# Designing a minibinder for a YgjP-like metallopeptidase domain

The target is a YgjP-like metallopeptidase domain-containing protein from Eubacteriales, and the sequence may cover just one domain. The site spans strands, loops and helices, with aromatic and positively charged side chains.

Target sequence: MELVIDGIPVEVNRKKIKNMYLYVKPPEGAVTVSAPMRMPRQNIERFVREKRSWIEKRQERYRKQYGTESMDSPGSRNGSSPQIRPLDEKDRVFLREQIAELLPKWEERTGLHCSCWQIRDMKTRWGTCNTRTGKLWFALMLARQPRECVEYVVLHELAHLYEPSHNARFKAFLDLHMPEWREIRKQMR

Starting binder, 65 residues: EEEEEELEDLEQFFEVLEEYLDEEDEVEFIVLFIKNGTMRTYIFTSEEVARLRARLRAMLRARAQ

All structures and outcomes here are computed predictions, not measurements. Each trial mutates the parent sequence, the best binder so far, which initially has no reliably modelled position on the target.

## Trial 1

Are Leu17 to Arg, Asp22 to Glu and Leu32 to Val together likely to harm binding? No, they are likely neutral. The binder's strand residue Val32 forms a backbone hydrogen bond with target Met20 and nestles against Met20 and Phe47. Its helical Arg17 only grazes target Tyr23, as its loop Glu22 does Gln118 and Arg120. None is kept.

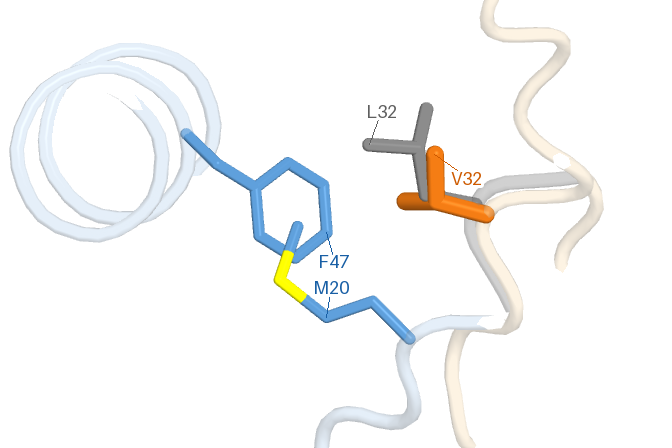
Leu32 to Val beside target Met20 and Phe47, with the old side chain gray, the new orange and target residues blue. The close-ups each come from a single predicted structure, whose polar contacts are dashed; only those that persist from model to model count as bonds in the text.

## Trial 2

Does Gln12 to Glu retain, exceed or fall short of the parent sequence's binding? It is predicted to retain it. From the first helix, Glu12 hydrogen-bonds to target Lys18, Asn19 and Tyr21. These contacts bring no clear gain, and Gln12 stays.

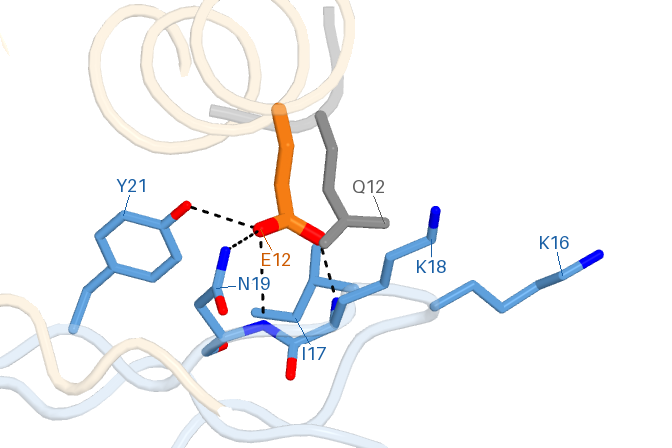
Gln12 to Glu near target Ile17, Lys18, Asn19 and Tyr21.

## Trial 3

Does Ile34 to Val weaken the binder? No, predicted binding is about the same. Trimming a methyl group from this first-strand residue leaves the placement uncertain, and Ile34 stays.

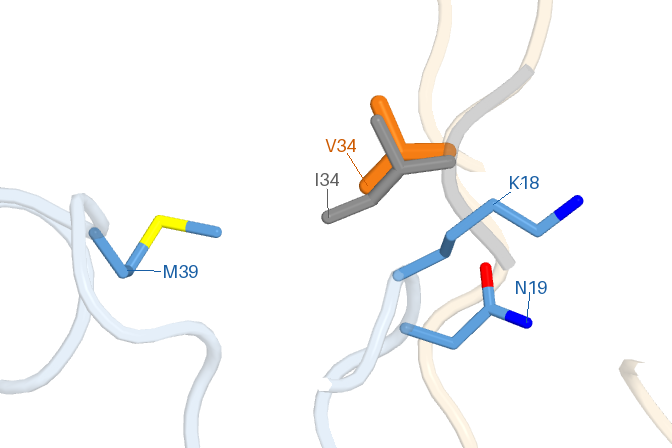
Ile34 to Val near target Lys18, Asn19 and Met39.

## Trial 4

Is Asp22 to Phe likely to be harmful? No, it is likely neutral. An aromatic ring replaces a loop charge, but there is still no dependable interface to interpret. Asp22 stays.

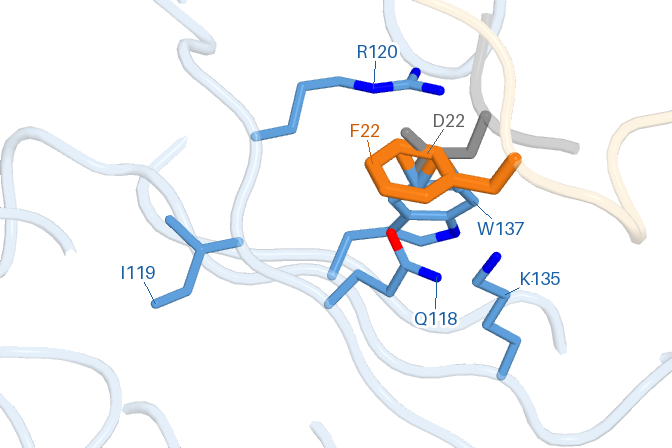
Asp22 to Phe near target Gln118, Arg120, Lys135 and Trp137.

## Trial 5

How does a variant with Val16 to Met, Val27 to Thr and Ile30 to Arg compare with the parent sequence? Its predicted binding falls short. The mutations lie in the first helix, the loop and the first strand, respectively. With neither binder reliably placed, contacts cannot explain the drop, and all are discarded.

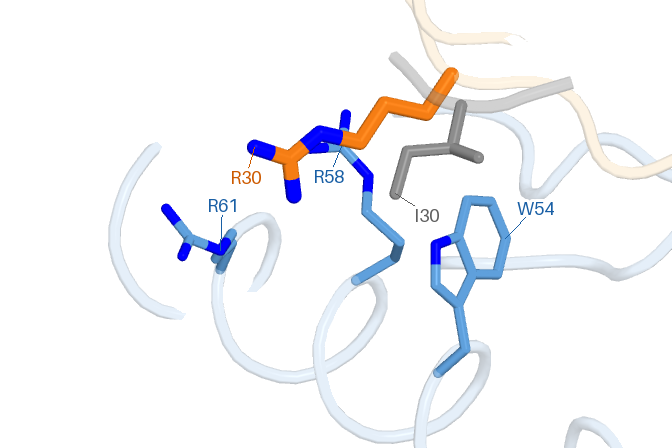
Ile30 to Arg near target Trp54, Arg58 and Arg61.

## Trial 6

Does Phe29 to Ile make a weaker binder? No, a much stronger one is predicted. The binder now has a well-defined position, with Ile29 on its first strand resting against target Tyr21 and Tyr23. Branched isoleucine favors strands and may fit these rings better than bulky phenylalanine. This becomes the parent sequence.

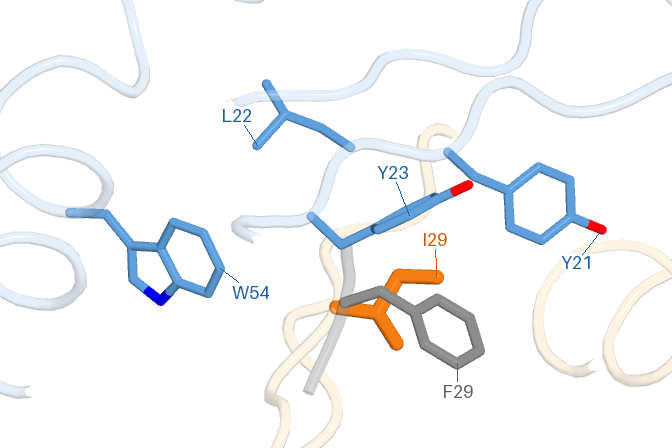
Phe29 to Ile beside target Tyr21, Leu22, Tyr23 and Trp54.

## Trial 7

Are Leu21 to Met, Glu26 to Asp and Ile30 to Val likely to harm binding? No, together they are likely beneficial. In the binder's loop, Met21 keeps leucine's contact with target Pro26 but loses Tyr23 and Lys25. Shortening residue 26 moves its salt bridge from target Arg132 to Arg61, and its backbone hydrogen bond from Tyr62 to Arg58.

Val30, like isoleucine, pairs backbones with target Leu22 and fits against Leu22, Phe47, Lys51 and Trp54. Binder Glu28 gains a hydrogen bond to that tryptophan. No single mutation can be credited, and all three are carried forward.

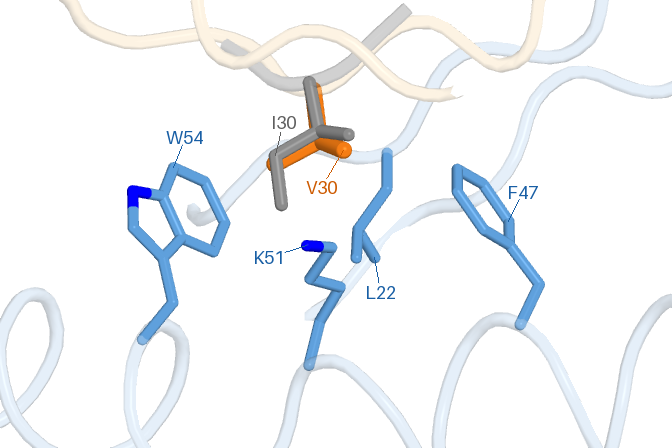
Ile30 to Val against target Leu22, Phe47, Lys51 and Trp54.

## Trial 8

Does Glu18 to Asp retain, exceed or fall short of the parent sequence's binding? The prediction is that it retains it. Neither acid at this helix position makes lasting target contact, which probably explains the tolerance. Glu18 stays.

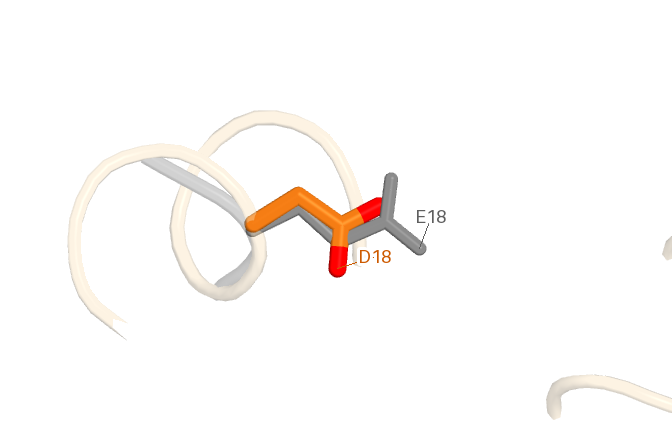
Glu18 to Asp, with no target residue close enough to draw.

## Trial 9

Do Tyr20 to His, Glu23 to Arg and Val30 to Met weaken the binder? Yes, predicted binding is far weaker. On the helix, His20 still touches target Asn13 and Tyr23 but loses Lys25 and Thr32. Loop residue 23 remains free, and Met30 keeps valine's partners.

Binder Asp26 and Glu28 lose their bonds to target Arg61 and Trp54, respectively. The longer methionine may displace the loop, but its effect is not isolated. All are discarded.

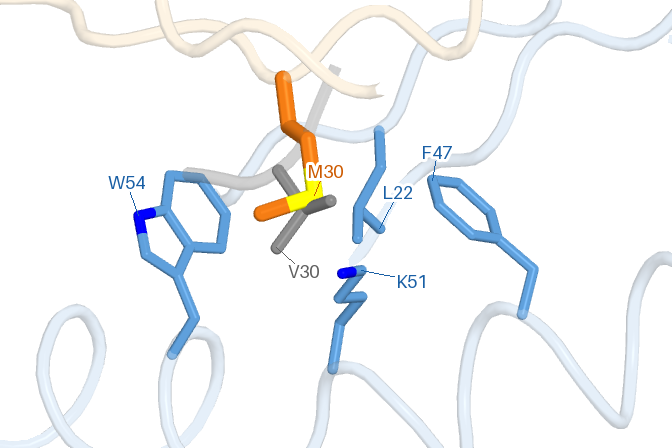
Val30 to Met against target Leu22, Phe47, Lys51 and Trp54.

## Trial 10

Is Arg57 to Gln likely to be harmful? No, it is likely neutral. This second-helix position has no persistent target contact, with or without its charge. Arg57 stays.

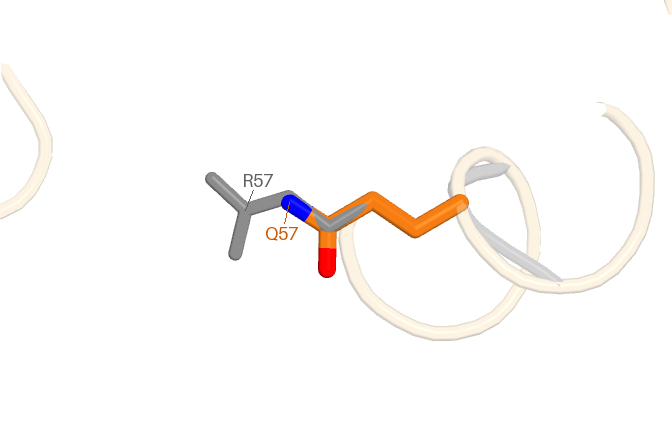
Arg57 to Gln, with no target residue within drawing range.

## Trial 11

How do Glu15 to Tyr, Glu28 to Arg and Val30 to Ile together compare with the parent sequence? Predicted binding falls far short, and the placement becomes uncertain. Helical Glu15 has no stable partner in the parent sequence, whereas loop Glu28 bonds to target Trp54 and Arg58. Reversing its charge plausibly repels Arg58. Ile30 is compatible with the gain in trial 6, making it a less obvious cause. None is kept.

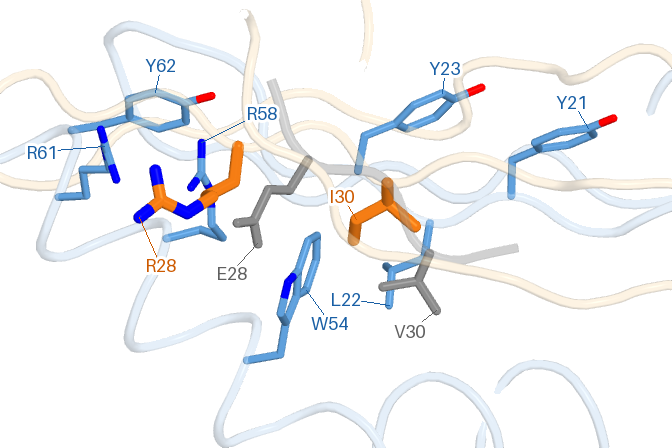
Val30 to Ile and Glu28 to Arg near target Leu22, Trp54, Arg58 and Arg61.

## Trial 12

Does Glu23 to Gly weaken the binder? No, modelled binding is essentially unchanged. The loop glutamate has no lasting partner to lose, and glycine only brushes target Lys135. Glu23 stays.

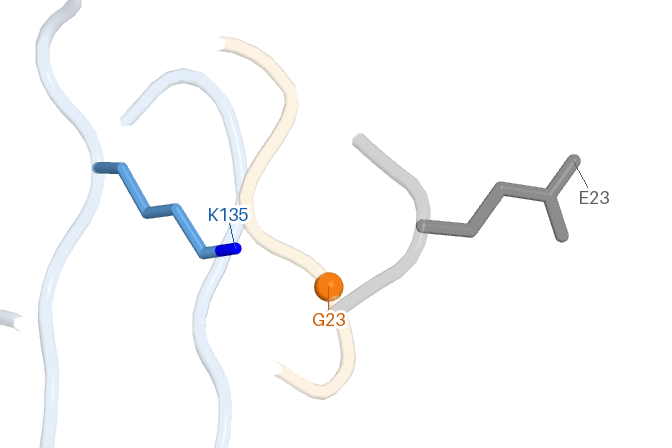
Glu23 to Gly near target Lys135.

## Trial 13

Is Glu23 to Tyr likely to harm binding? No, it is likely neutral. The ring lies against target Lys25 and Pro26, where glutamate holds no contact, yet the added packing brings no clear benefit. Glu23 stays.

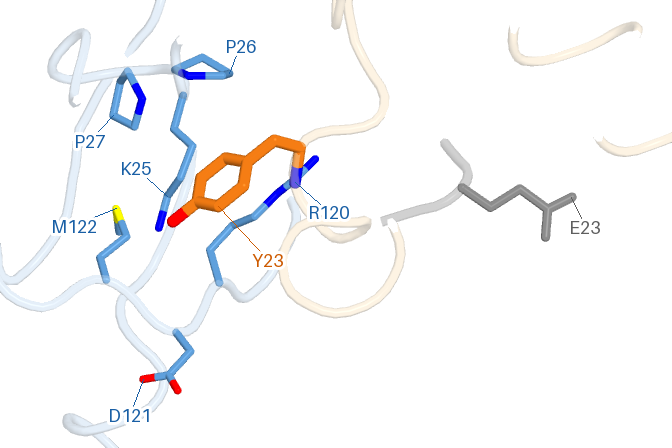
Glu23 to Tyr near target Lys25, Pro26 and Pro27.

## Trial 14

Does Tyr20 to Glu retain, exceed or fall short of the parent sequence's binding? It is expected to retain it. This helix residue loses a hydrogen bond to target Asn13 and contact with Thr32, but still touches Tyr23 and gains salt bridges to Lys15 and Lys25. The exchange appears to balance, and Tyr20 stays.

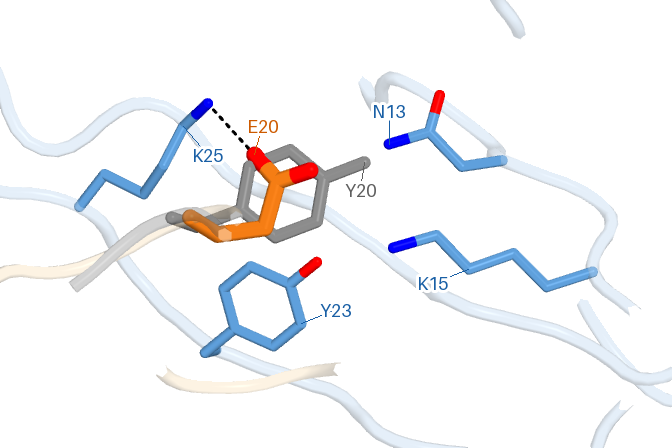
Tyr20 to Glu among target Asn13, Lys15, Tyr23 and Lys25.

## Trial 15

Does Ile29 to Tyr make a weaker binder? Yes, a far weaker one is predicted. Tyr29 touches target Tyr23 but loses Tyr21, while binder Glu28 loses its hydrogen bond to target Trp54 and its packing against Arg58. Together with the phenylalanine result, this suggests aromatic rings fit this strand position poorly. Ile29 stays.

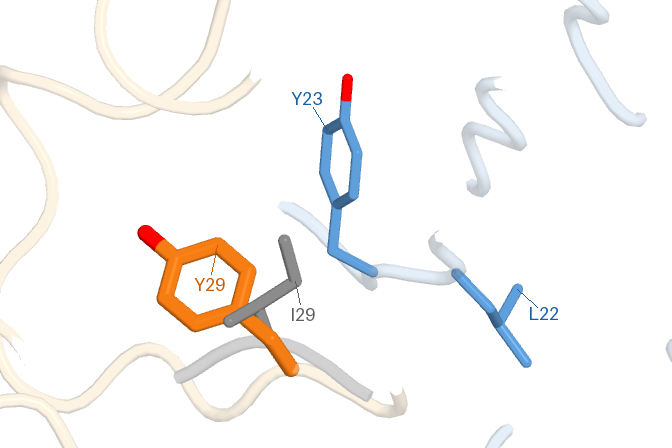
Ile29 to Tyr beside target Leu22 and Tyr23.

## Trial 16

Are Glu23 to Gln, Glu24 to Pro and Glu28 to Tyr likely to be harmful? Yes, they are likely very harmful, and the binder is no longer reliably placed. Of these loop glutamates, only Glu28 has steady partners, target Trp54 and Arg58. Losing them may matter most, although proline could also distort the loop. All are discarded.

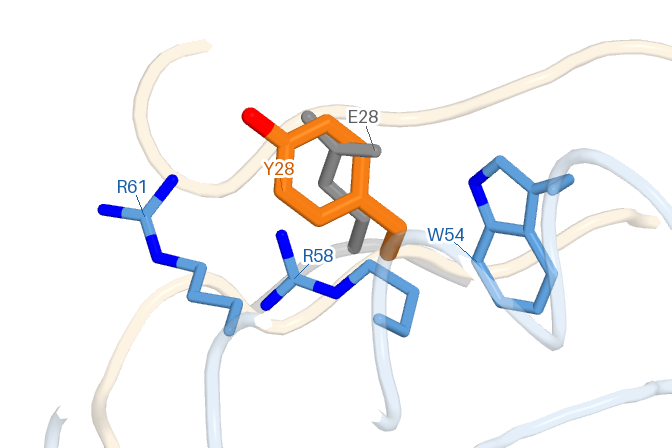
Glu28 to Tyr near target Trp54, Arg58 and Arg61.

## Trial 17

How does a variant with Glu24 to Thr, Glu28 to Ile and Val30 to Ile compare with the parent sequence? Its predicted binding falls far short. Thr24 merely skims target Lys135, and Ile30 keeps valine's contacts. Ile28 lies against target Trp54 and Arg58 but cannot form glutamate's hydrogen bond or salt bridge. Binder Asp26 also loses its bridge to target Arg61. Packing alone seems a poor substitute for these polar bonds, and none of the mutations is kept.

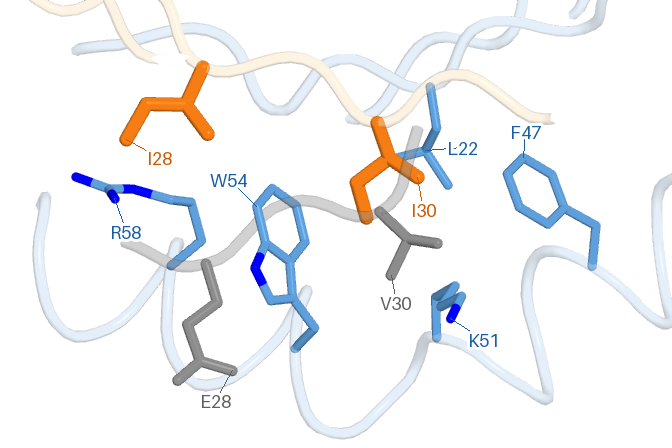
Val30 to Ile and Glu28 to Ile near target Leu22, Phe47, Trp54 and Arg58.

## Trial 18

Does Gln12 to Glu weaken the present parent sequence's binding? No, it is predicted to strengthen it. Glutamine touches target Ile17 and hydrogen-bonds to the Lys18 backbone. Glutamate keeps both, adds packing against Lys18 and Tyr21, and gains hydrogen bonds to Asn19 and Tyr21. A carboxylate suits these hydrogen-bond donors.

The mutation is kept. It makes the same contacts in trial 2 without benefit, so its value may depend on the rest of the interface being well seated.

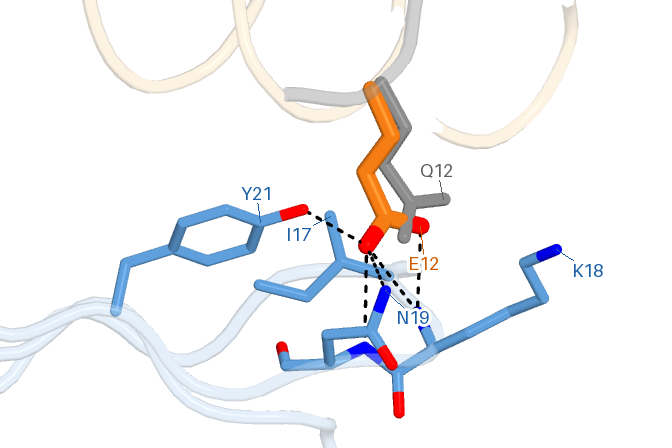
Gln12 to Glu beside target Ile17, Lys18, Asn19 and Tyr21.

## What this target wants from a binder

The best design carries Gln12 to Glu, Leu21 to Met, Glu26 to Asp, Phe29 to Ile and Ile30 to Val. Its interface is confidently modelled, and its predicted binding far exceeds the starting binder's.

Final sequence: EEEEEELEDLEEFFEVLEEYMDEEDDVEIVVLFIKNGTMRTYIFTSEEVARLRARLRAMLRARAQ

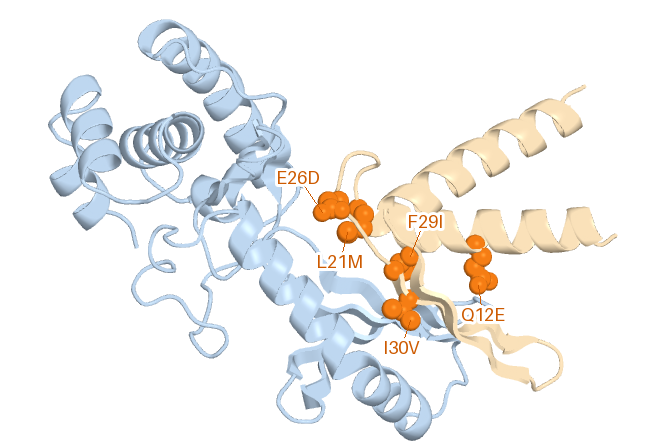
The final complex, with the target pale blue, the binder pale orange and mutated side chains as orange spheres.

The predictions favor a hydrophobic binder strand, with Val30 and Leu32 pairing backbones with target Leu22 and Met20 and packing against Phe47. The clearest preference is isoleucine at binder position 29, against target Tyr21 and Tyr23. Valine suits position 30, though it is never tested alone.

Around this strand, the models favor acids: binder Glu12 at target Asn19 and Tyr21, Asp26 at Arg61, and Glu28 at Trp54 and Arg58. Only the benefit of Glu12 is isolated. Binder positions 18, 20, 23 and 57 tolerate the single mutations tried.

The predictions argue against aromatic rings at binder position 29. They also discourage long side chains at 30 and replacing Glu28, although both cautions rest on combined mutations.